# Reading a nanobody interface on the BET-1 bromodomain

The target is the bromodomain of *Caenorhabditis elegans* BET-1.

Target sequence: RHTNKLDYIMTTVLKEAGKHKHVWPFQKPVDAVALCIPLYHERVARPMDLKTIENRLKSTYYTCAQECIDDIETVFQNCYTFNGKEDDVTIMAQNVHEVIKKSLEQA

Starting nanobody, numbered sequentially along the chain: QLQLVESGGGLVQAGGSMRLSCAASRNDYISSMGWHRQAPGKQRELVAKIFDDIKTYADSVKGRFTISRDNTKNTVYLQMNSLKVEDTAVYYCAARLIYRHPNYWGQGTQVTVSS

Structure prediction before any mutation:
Amino acid sequence: RHTNKLDYIMTTVLKEAGKHKHVWPFQKPVDAVALCIPLYHERVARPMDLKTIENRLKSTYYTCAQECIDDIETVFQNCYTFNGKEDDVTIMAQNVHEVIKKSLEQA
Amino acid sequence: QLQLVESGGGLVQAGGSMRLSCAASRNDYISSMGWHRQAPGKQRELVAKIFDDIKTYADSVKGRFTISRDNTKNTVYLQMNSLKVEDTAVYYCAARLIYRHPNYWGQGTQVTVSS
């Protein structure tokens, strides 16, 4: 489905987030083999990333904006679940997550 | 599998300068790199860290040491100016991958500052 809010998420929210210097860990699925983190999929039940969300938006996968927002939230909650509060990637996630929240509030 | 190789250490007189280099065997997934040092009988301490464009320094080296990272983010440098005898230590390069919790460490390079 297409909605004005889903279009806004795709064309504005994710596009602006994609320009953030800290977004790169979240732009592809976590590669547990390449990163040597074999417990990742045991501790993170529902992996999610911004490219998967973009592809879902392009294929009209979502039935409403909230489904997409839930996927976006999962990207960052997975990071907070797997990593420590002071880890570099947690800081990067917090920064990108905040930019996305601000953009969503403006819609 | 990530290897860190330090270079540039040695003997220098107080007030002098020295530049340390650390080459990483790959650059993908590295979120930050930095330098720690360990003087005899002391705990290893952070000297400088570079996380993207954010640089962090220990209070004891602020204004004297500068960390930098090349465009590939494969190599980190520590420019050490106005060296003091208390800067004498083994300096270790450190790197952190985005999801890997322990740091990768180099084998260390000795810096000795003589009076």

All structures and binding outcomes here are computer predictions rather than measurements.

## The CDR3 loop and the acidic patch

Q: What happens with S32W, R96I and I98M? The binder's Ser32 hydrogen-bonds to target Asp88, Arg96 grazes target Asp87 and Asp88, and Ile98 rests against target Trp24, Pro25, Leu35 and Val89.

A: Binding is predicted to be much weaker. No reliable complex emerges to show which replacement is responsible. The starting design remains the template, the best design so far, on which each trial builds.

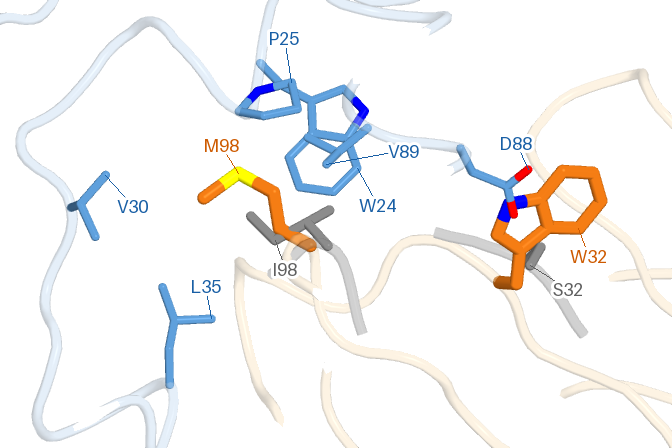
I98M and S32W, with old side chains gray and new ones orange, near target residues including Trp24, Leu35 and Asp88 in blue. Here and below, any dashes link polar atoms that lie close in one sampled model; only those that persist from model to model count as bonds in the text.

Q: The binder's His101 touches target Asn83 and hydrogen-bonds to Asp87. What does H101R do?

A: It is predicted to boost binding and joins the template. Arg101 forms a salt bridge with Asp87, while binder Arg100 gains a hydrogen bond to the backbone of target Cys36. Either contact may contribute.

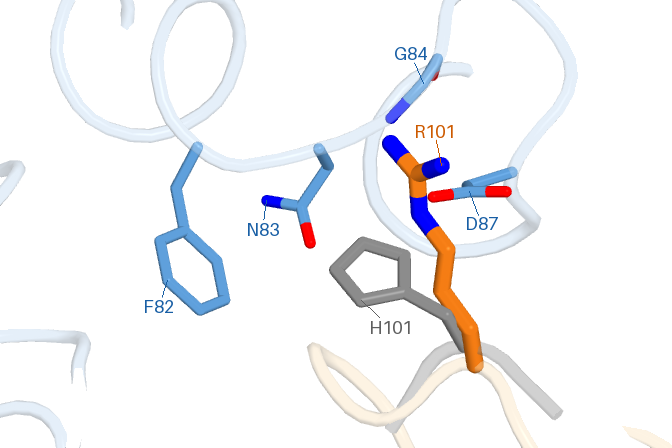
H101R beside target Phe82, Asn83 and Asp87.

Q: What about F51Y, Y99N and R101Y? Besides that salt bridge, these involve binder Phe51, against target Asp88, Ile91 and Met92, and binder Tyr99, among target Val30, Leu35, Ile37, Phe82, Asn83 and Val89.

A: The trio is expected to reduce affinity greatly. The nanobody cannot be placed with confidence, so the cause stays unresolved.

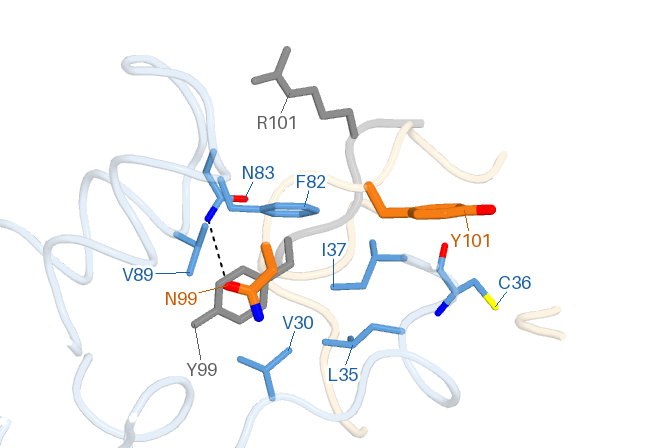
Y99N and R101Y with target Leu35, Ile37, Phe82 and Asn83.

Q: How do F51L and L97I fare? Phe51 lies on the target helix bearing Ile91 and Met92, whereas binder Leu97 has no lasting contact.

A: This variant is predicted to bind more tightly and becomes the template. Leu51 keeps only Asp88, and Ile97 just brushes target Leu35. The benefit may be indirect, since binder Ser32 and Arg96 gain contacts with target Asp88, as does binder Asp52 with target His22. Neither replacement can be credited alone.

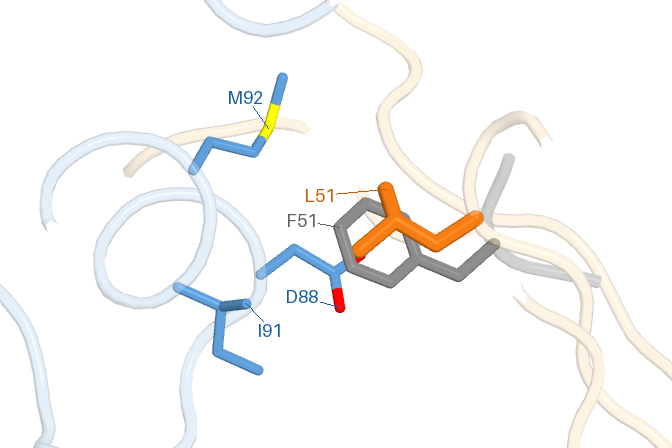
F51L facing target Asp88, Ile91 and Met92.

Q: The binder's Tyr99 occupies a largely hydrophobic target pocket that includes Val30, Leu35 and Phe82. What follows from Y99G?

A: A large loss of binding is predicted. Glycine only skims the pocket, which suggests that this space needs a substantial side chain to fill it.

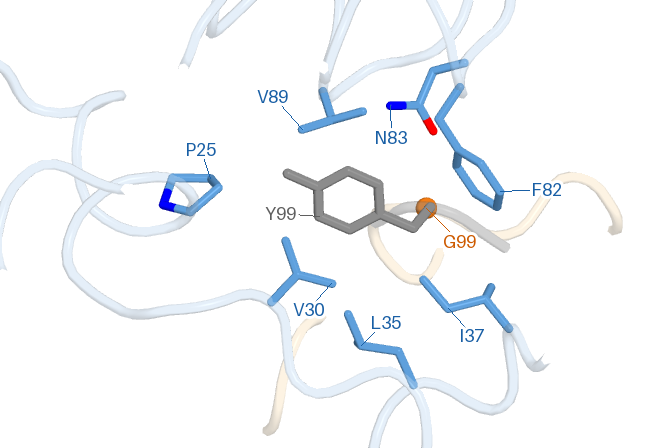
Y99G amid target Val30, Leu35, Ile37, Phe82 and Val89.

Q: And D52S, I97W and I98P? In the template, Asp52 hydrogen-bonds to target His22, Ile97 brushes target Leu35, and Ile98 meets target Trp24, Pro25 and Val89.

A: Together they are predicted to be very damaging. Ser52 hydrogen-bonds to target Lys21, Trp97 finds no steady partner, and Pro98 adds target Met92. However, binder Arg100 loses its bonds to the backbone of target Leu35 and Cys36, perhaps because CDR3 changes shape.

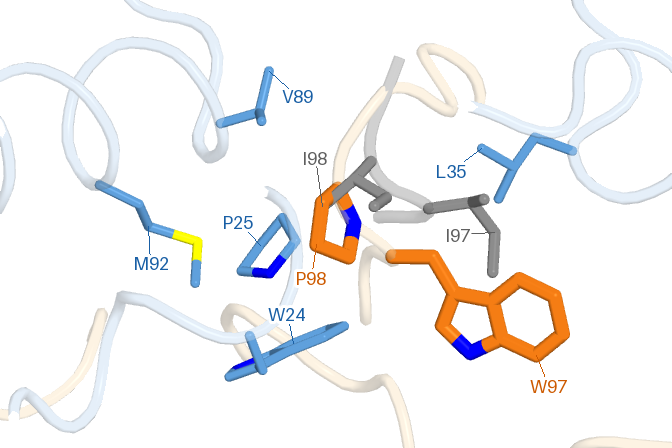
I98P and I97W near target Trp24, Pro25 and Met92.

Q: Binder Arg101 pairs with target Asp87. What does going back with R101H do?

A: Predicted binding is about the same, and the template keeps arginine. His101 hardly reaches Asp87, so the salt bridge seems dispensable in this background, despite arginine's earlier advantage.

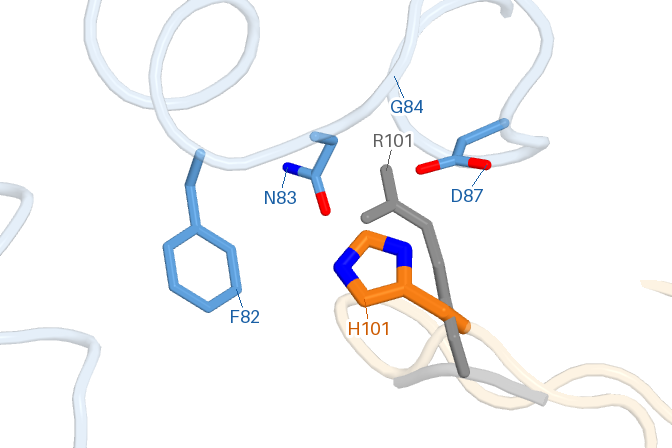
R101H alongside target Phe82, Asn83 and Asp87.

## Polar contacts and the Trp24 surface

Q: What comes of S32T, D53N and R100G? Binder Ser32 bonds to target Asp88, Asp53 forms a salt bridge with target Lys21, and Arg100 holds the target backbone at Leu35 and Cys36.

A: Affinity is expected to fall sharply. Thr32 preserves the hydrogen bonds, but Asn53 scarcely meets Lys21 and Gly100 makes no steady contact. Binder Lys49 and Arg101 also lose their salt bridges, so a broad loss of charge pairing is a plausible cause.

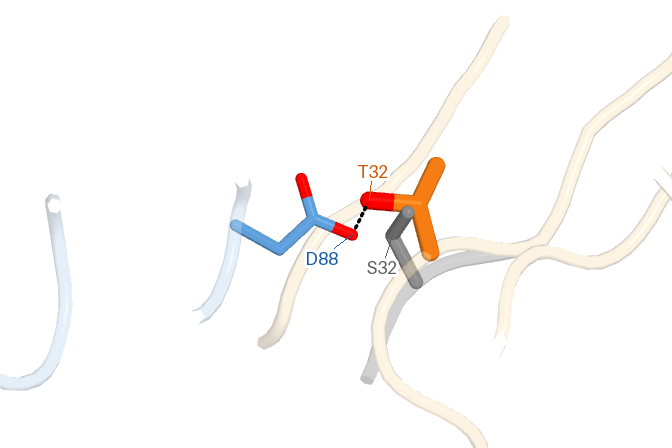
S32T next to target Asp88.

Q: Target Asp88 takes a hydrogen bond from binder Ser31 and a salt bridge from binder Lys49. How do S31I and K49H turn out?

A: The design is predicted to bind far more weakly. Ile31 lies against target Asp88, Val89 and Met92, and His49 offers a hydrogen bond in place of the salt bridge. The added packing probably cannot repay the carboxylate for its lost polar partners.

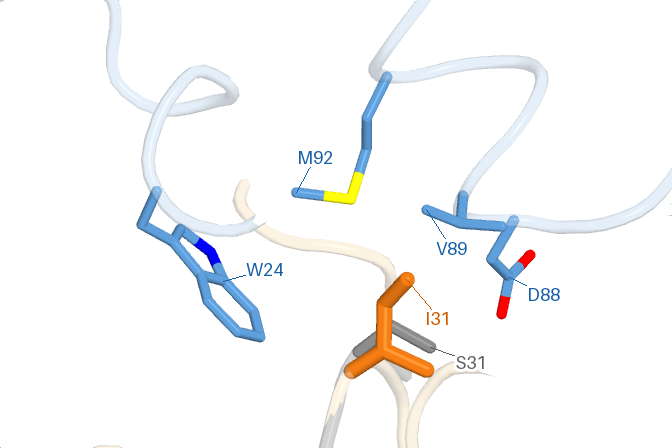
S31I with target Trp24, Asp88, Val89 and Met92.

Q: What does R100G do alone, given the arginine's bonds to the target backbone at Leu35 and Cys36?

A: It is predicted to diminish binding, though less than the trio that contained it. Those bonds vanish, as does the bridge from binder Arg101 to target Asp87. Glycine may both remove a contact and loosen the loop.

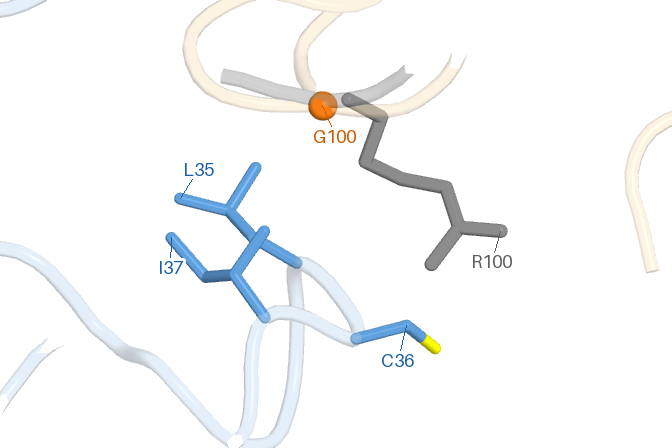
R100G beside target Leu35, Cys36 and Ile37.

Q: Binder Ile98 sits against target Trp24, Pro25 and Val89. What is the effect of I98T?

A: Expected affinity drops steeply. Thr98 retains Trp24 and Val89 but loses Pro25. The likely problem is its hydroxyl, which is costly to bury against a nonpolar surface.

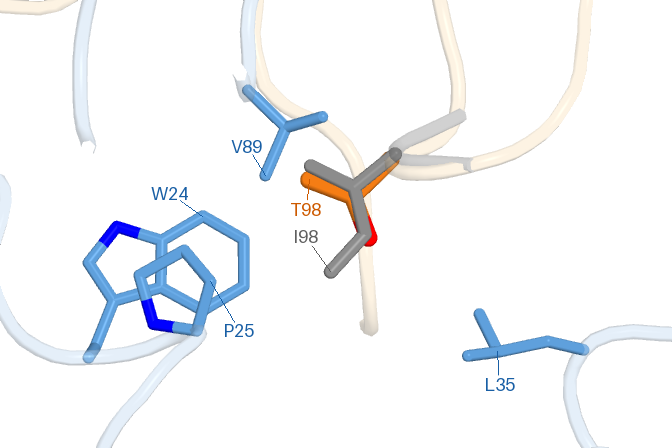
I98T against target Trp24, Pro25 and Val89.

## Around target Asp88 and Lys21

Q: The binder's Ser32 hydrogen-bonds to target Asp88 through both side chain and backbone. What does S32R bring?

A: Weaker binding is predicted. Arg32 forms a salt bridge with Asp88, but binder Lys49 loses its own and binder Arg96 loses its contact there. The longer side chain apparently displaces existing partners.

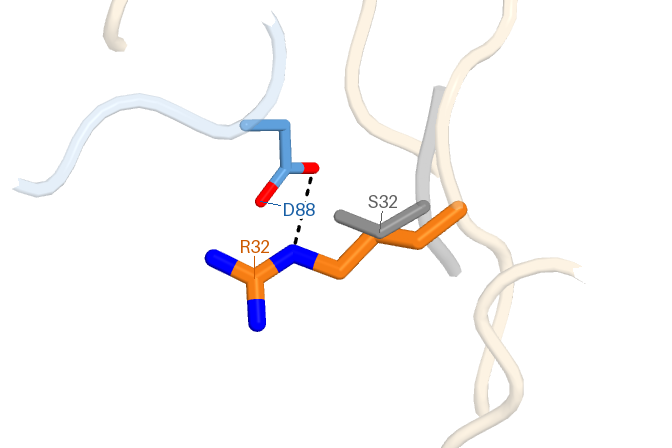
S32R facing target Asp88.

Q: What about S32N, L51H and D53W, where binder Ser32 and Leu51 contact target Asp88 and binder Asp53 pairs with target Lys21?

A: This trial is predicted to diminish binding severely. It yields no trustworthy bound arrangement, so contacts cannot explain the loss.

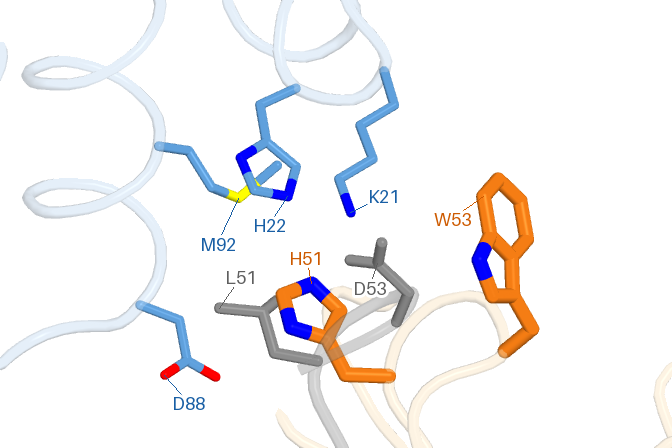
L51H and D53W near target Lys21, His22, Asp88 and Met92.

Q: Take Ser32 and Asp53 again, partnered with target Asp88 and Lys21. How do S32H and D53Y compare with the template?

A: They are expected to reduce affinity. Each new ring touches and hydrogen-bonds to the same partner, yet the salt bridges from binder positions 49 and 53 are gone, which may outweigh the extra packing.

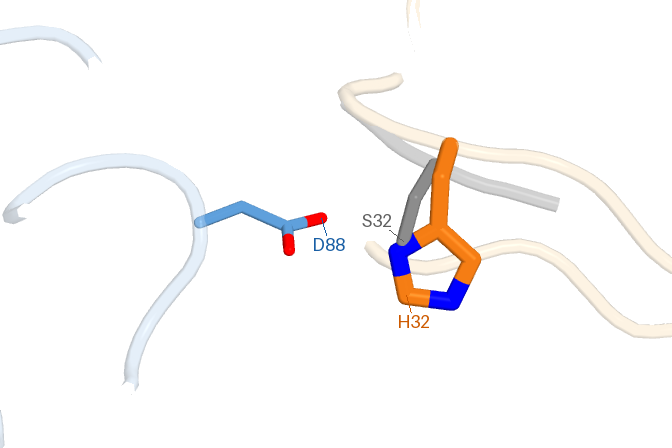
S32H beside target Asp88.

## The pocket and its rim

Q: Binder Asp52 bonds to target His22, and Ile98 covers target Trp24, Pro25 and Val89. What happens with D52T and I98P?

A: The pair is predicted to be tolerated, leaving the template unchanged. Thr52 keeps the His22 bond, and Pro98 covers the same nonpolar surface. The earlier loss with I98P may therefore owe more to D52S, I97W or the combination.

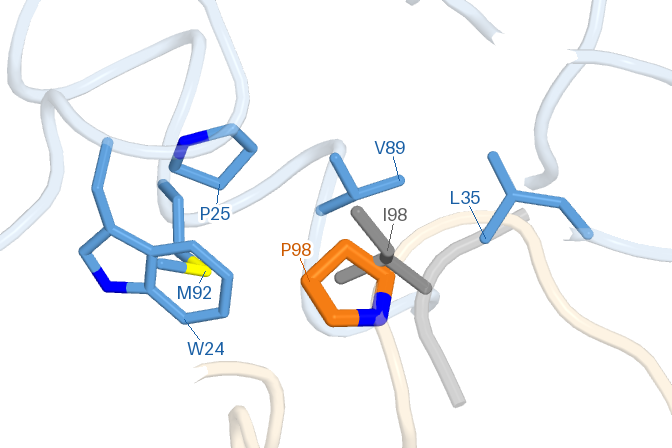
I98P with target Trp24, Pro25 and Val89.

Q: What do L51F, R100Y and R101H do together? Binder Leu51 touches target Asp88, Arg100 bonds to the target backbone, and Arg101 pairs with target Asp87.

A: They are expected to enhance affinity, and all enter the template. Phe51 regains target Ile91 and Met92, Tyr100 leans on target Cys36, and His101 touches target Phe82 while hydrogen-bonding to Asn83. Broader packing may more than offset the arginines' lost bonds, though each replacement's share is unknown.

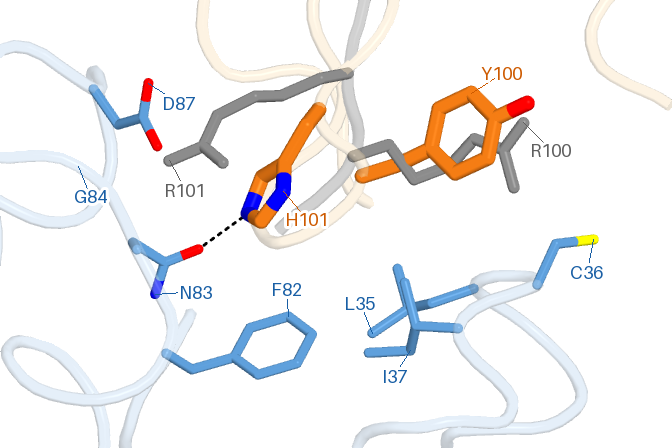
R101H and R100Y near target Cys36, Phe82, Asn83 and Asp87.

Q: And D52Q, I98V and Y99M? Binder Asp52 meets target Lys21 and His22, Ile98 lies by target Trp24, and Tyr99 fills the pocket, now reaching target Cys79.

A: Predicted affinity hardly moves, so the template stays. Gln52 touches His22, while Met99 retains target Leu35, Phe82 and Val89. Val98 loses target Pro25, as the similarly sized threonine does, which supports polarity as threonine's problem.

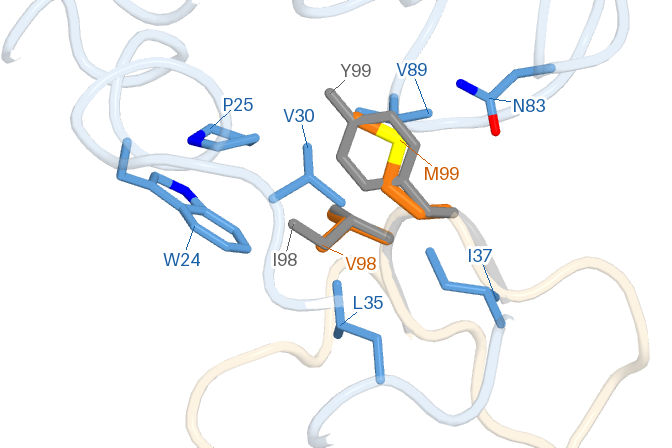
Y99M and I98V among target Trp24, Pro25, Leu35 and Val89.

Q: In this template, Ser32 still hydrogen-bonds to target Asp88. What results from S32K?

A: It is predicted to be highly damaging. Lys32 forms a salt bridge with Asp88, but binder Lys49 loses that pairing, and binder Arg96 loses its bridge to target Asp87. As with arginine, a long cation here seems to disrupt the surrounding network.

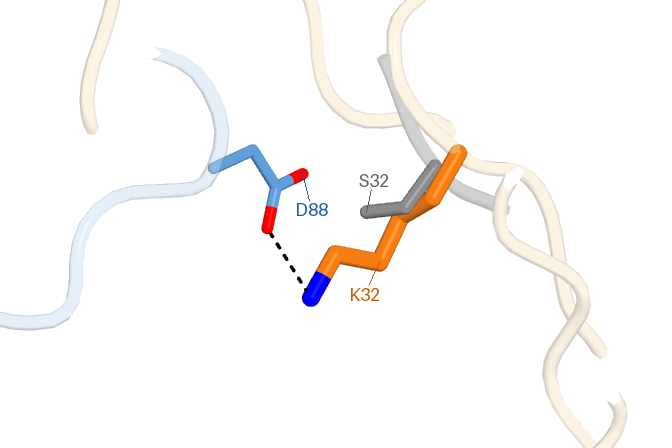
S32K next to target Asp88.

## The whole interface

The best design overall is the template formed by L51F, R100Y and R101H. Positions 51 and 101 have returned to their starting residues, so it differs from the start only by L97I and R100Y, yet it is predicted to bind much more tightly.

Final nanobody: QLQLVESGGGLVQAGGSMRLSCAASRNDYISSMGWHRQAPGKQRELVAKIFDDIKTYADSVKGRFTISRDNTKNTVYLQMNSLKVEDTAVYYCAARIIYYHPNYWGQGTQVTVSS

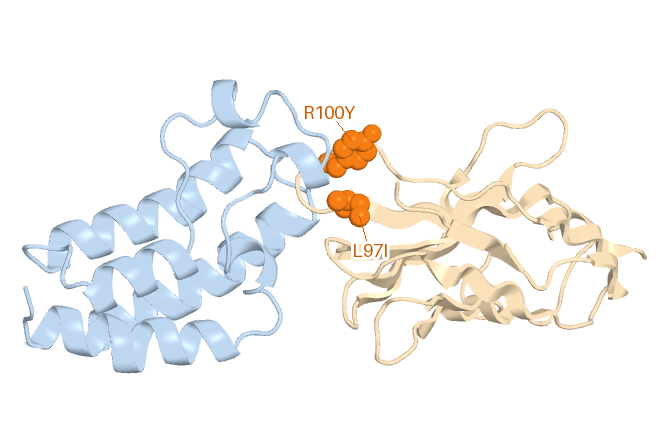
The final complex, with the target pale blue, the binder pale orange and side chains that differ from the start as orange spheres.

The predictions favor a binder whose CDR3 covers the target's hydrophobic surfaces. Position 98 needs a nonpolar side chain against target Trp24 and Val89, with isoleucine retained and valine or proline tolerated in combinations. Position 99 needs bulk in the pocket, from tyrosine or, in one combination, methionine. At the rim, the favored set is binder Phe51, Tyr100 and His101.

Around target Asp88, the predictions favor small hydrogen-bonding serines at binder positions 31 and 32, with Lys49 supplying the charge. They also favor keeping binder Asp53 opposite target Lys21, although positions 31, 49 and 53 are never varied alone. The replacements to avoid are glycine at 99 or 100, polar threonine at 98, and large or positively charged side chains at 32, where a new salt bridge comes at the expense of an existing one.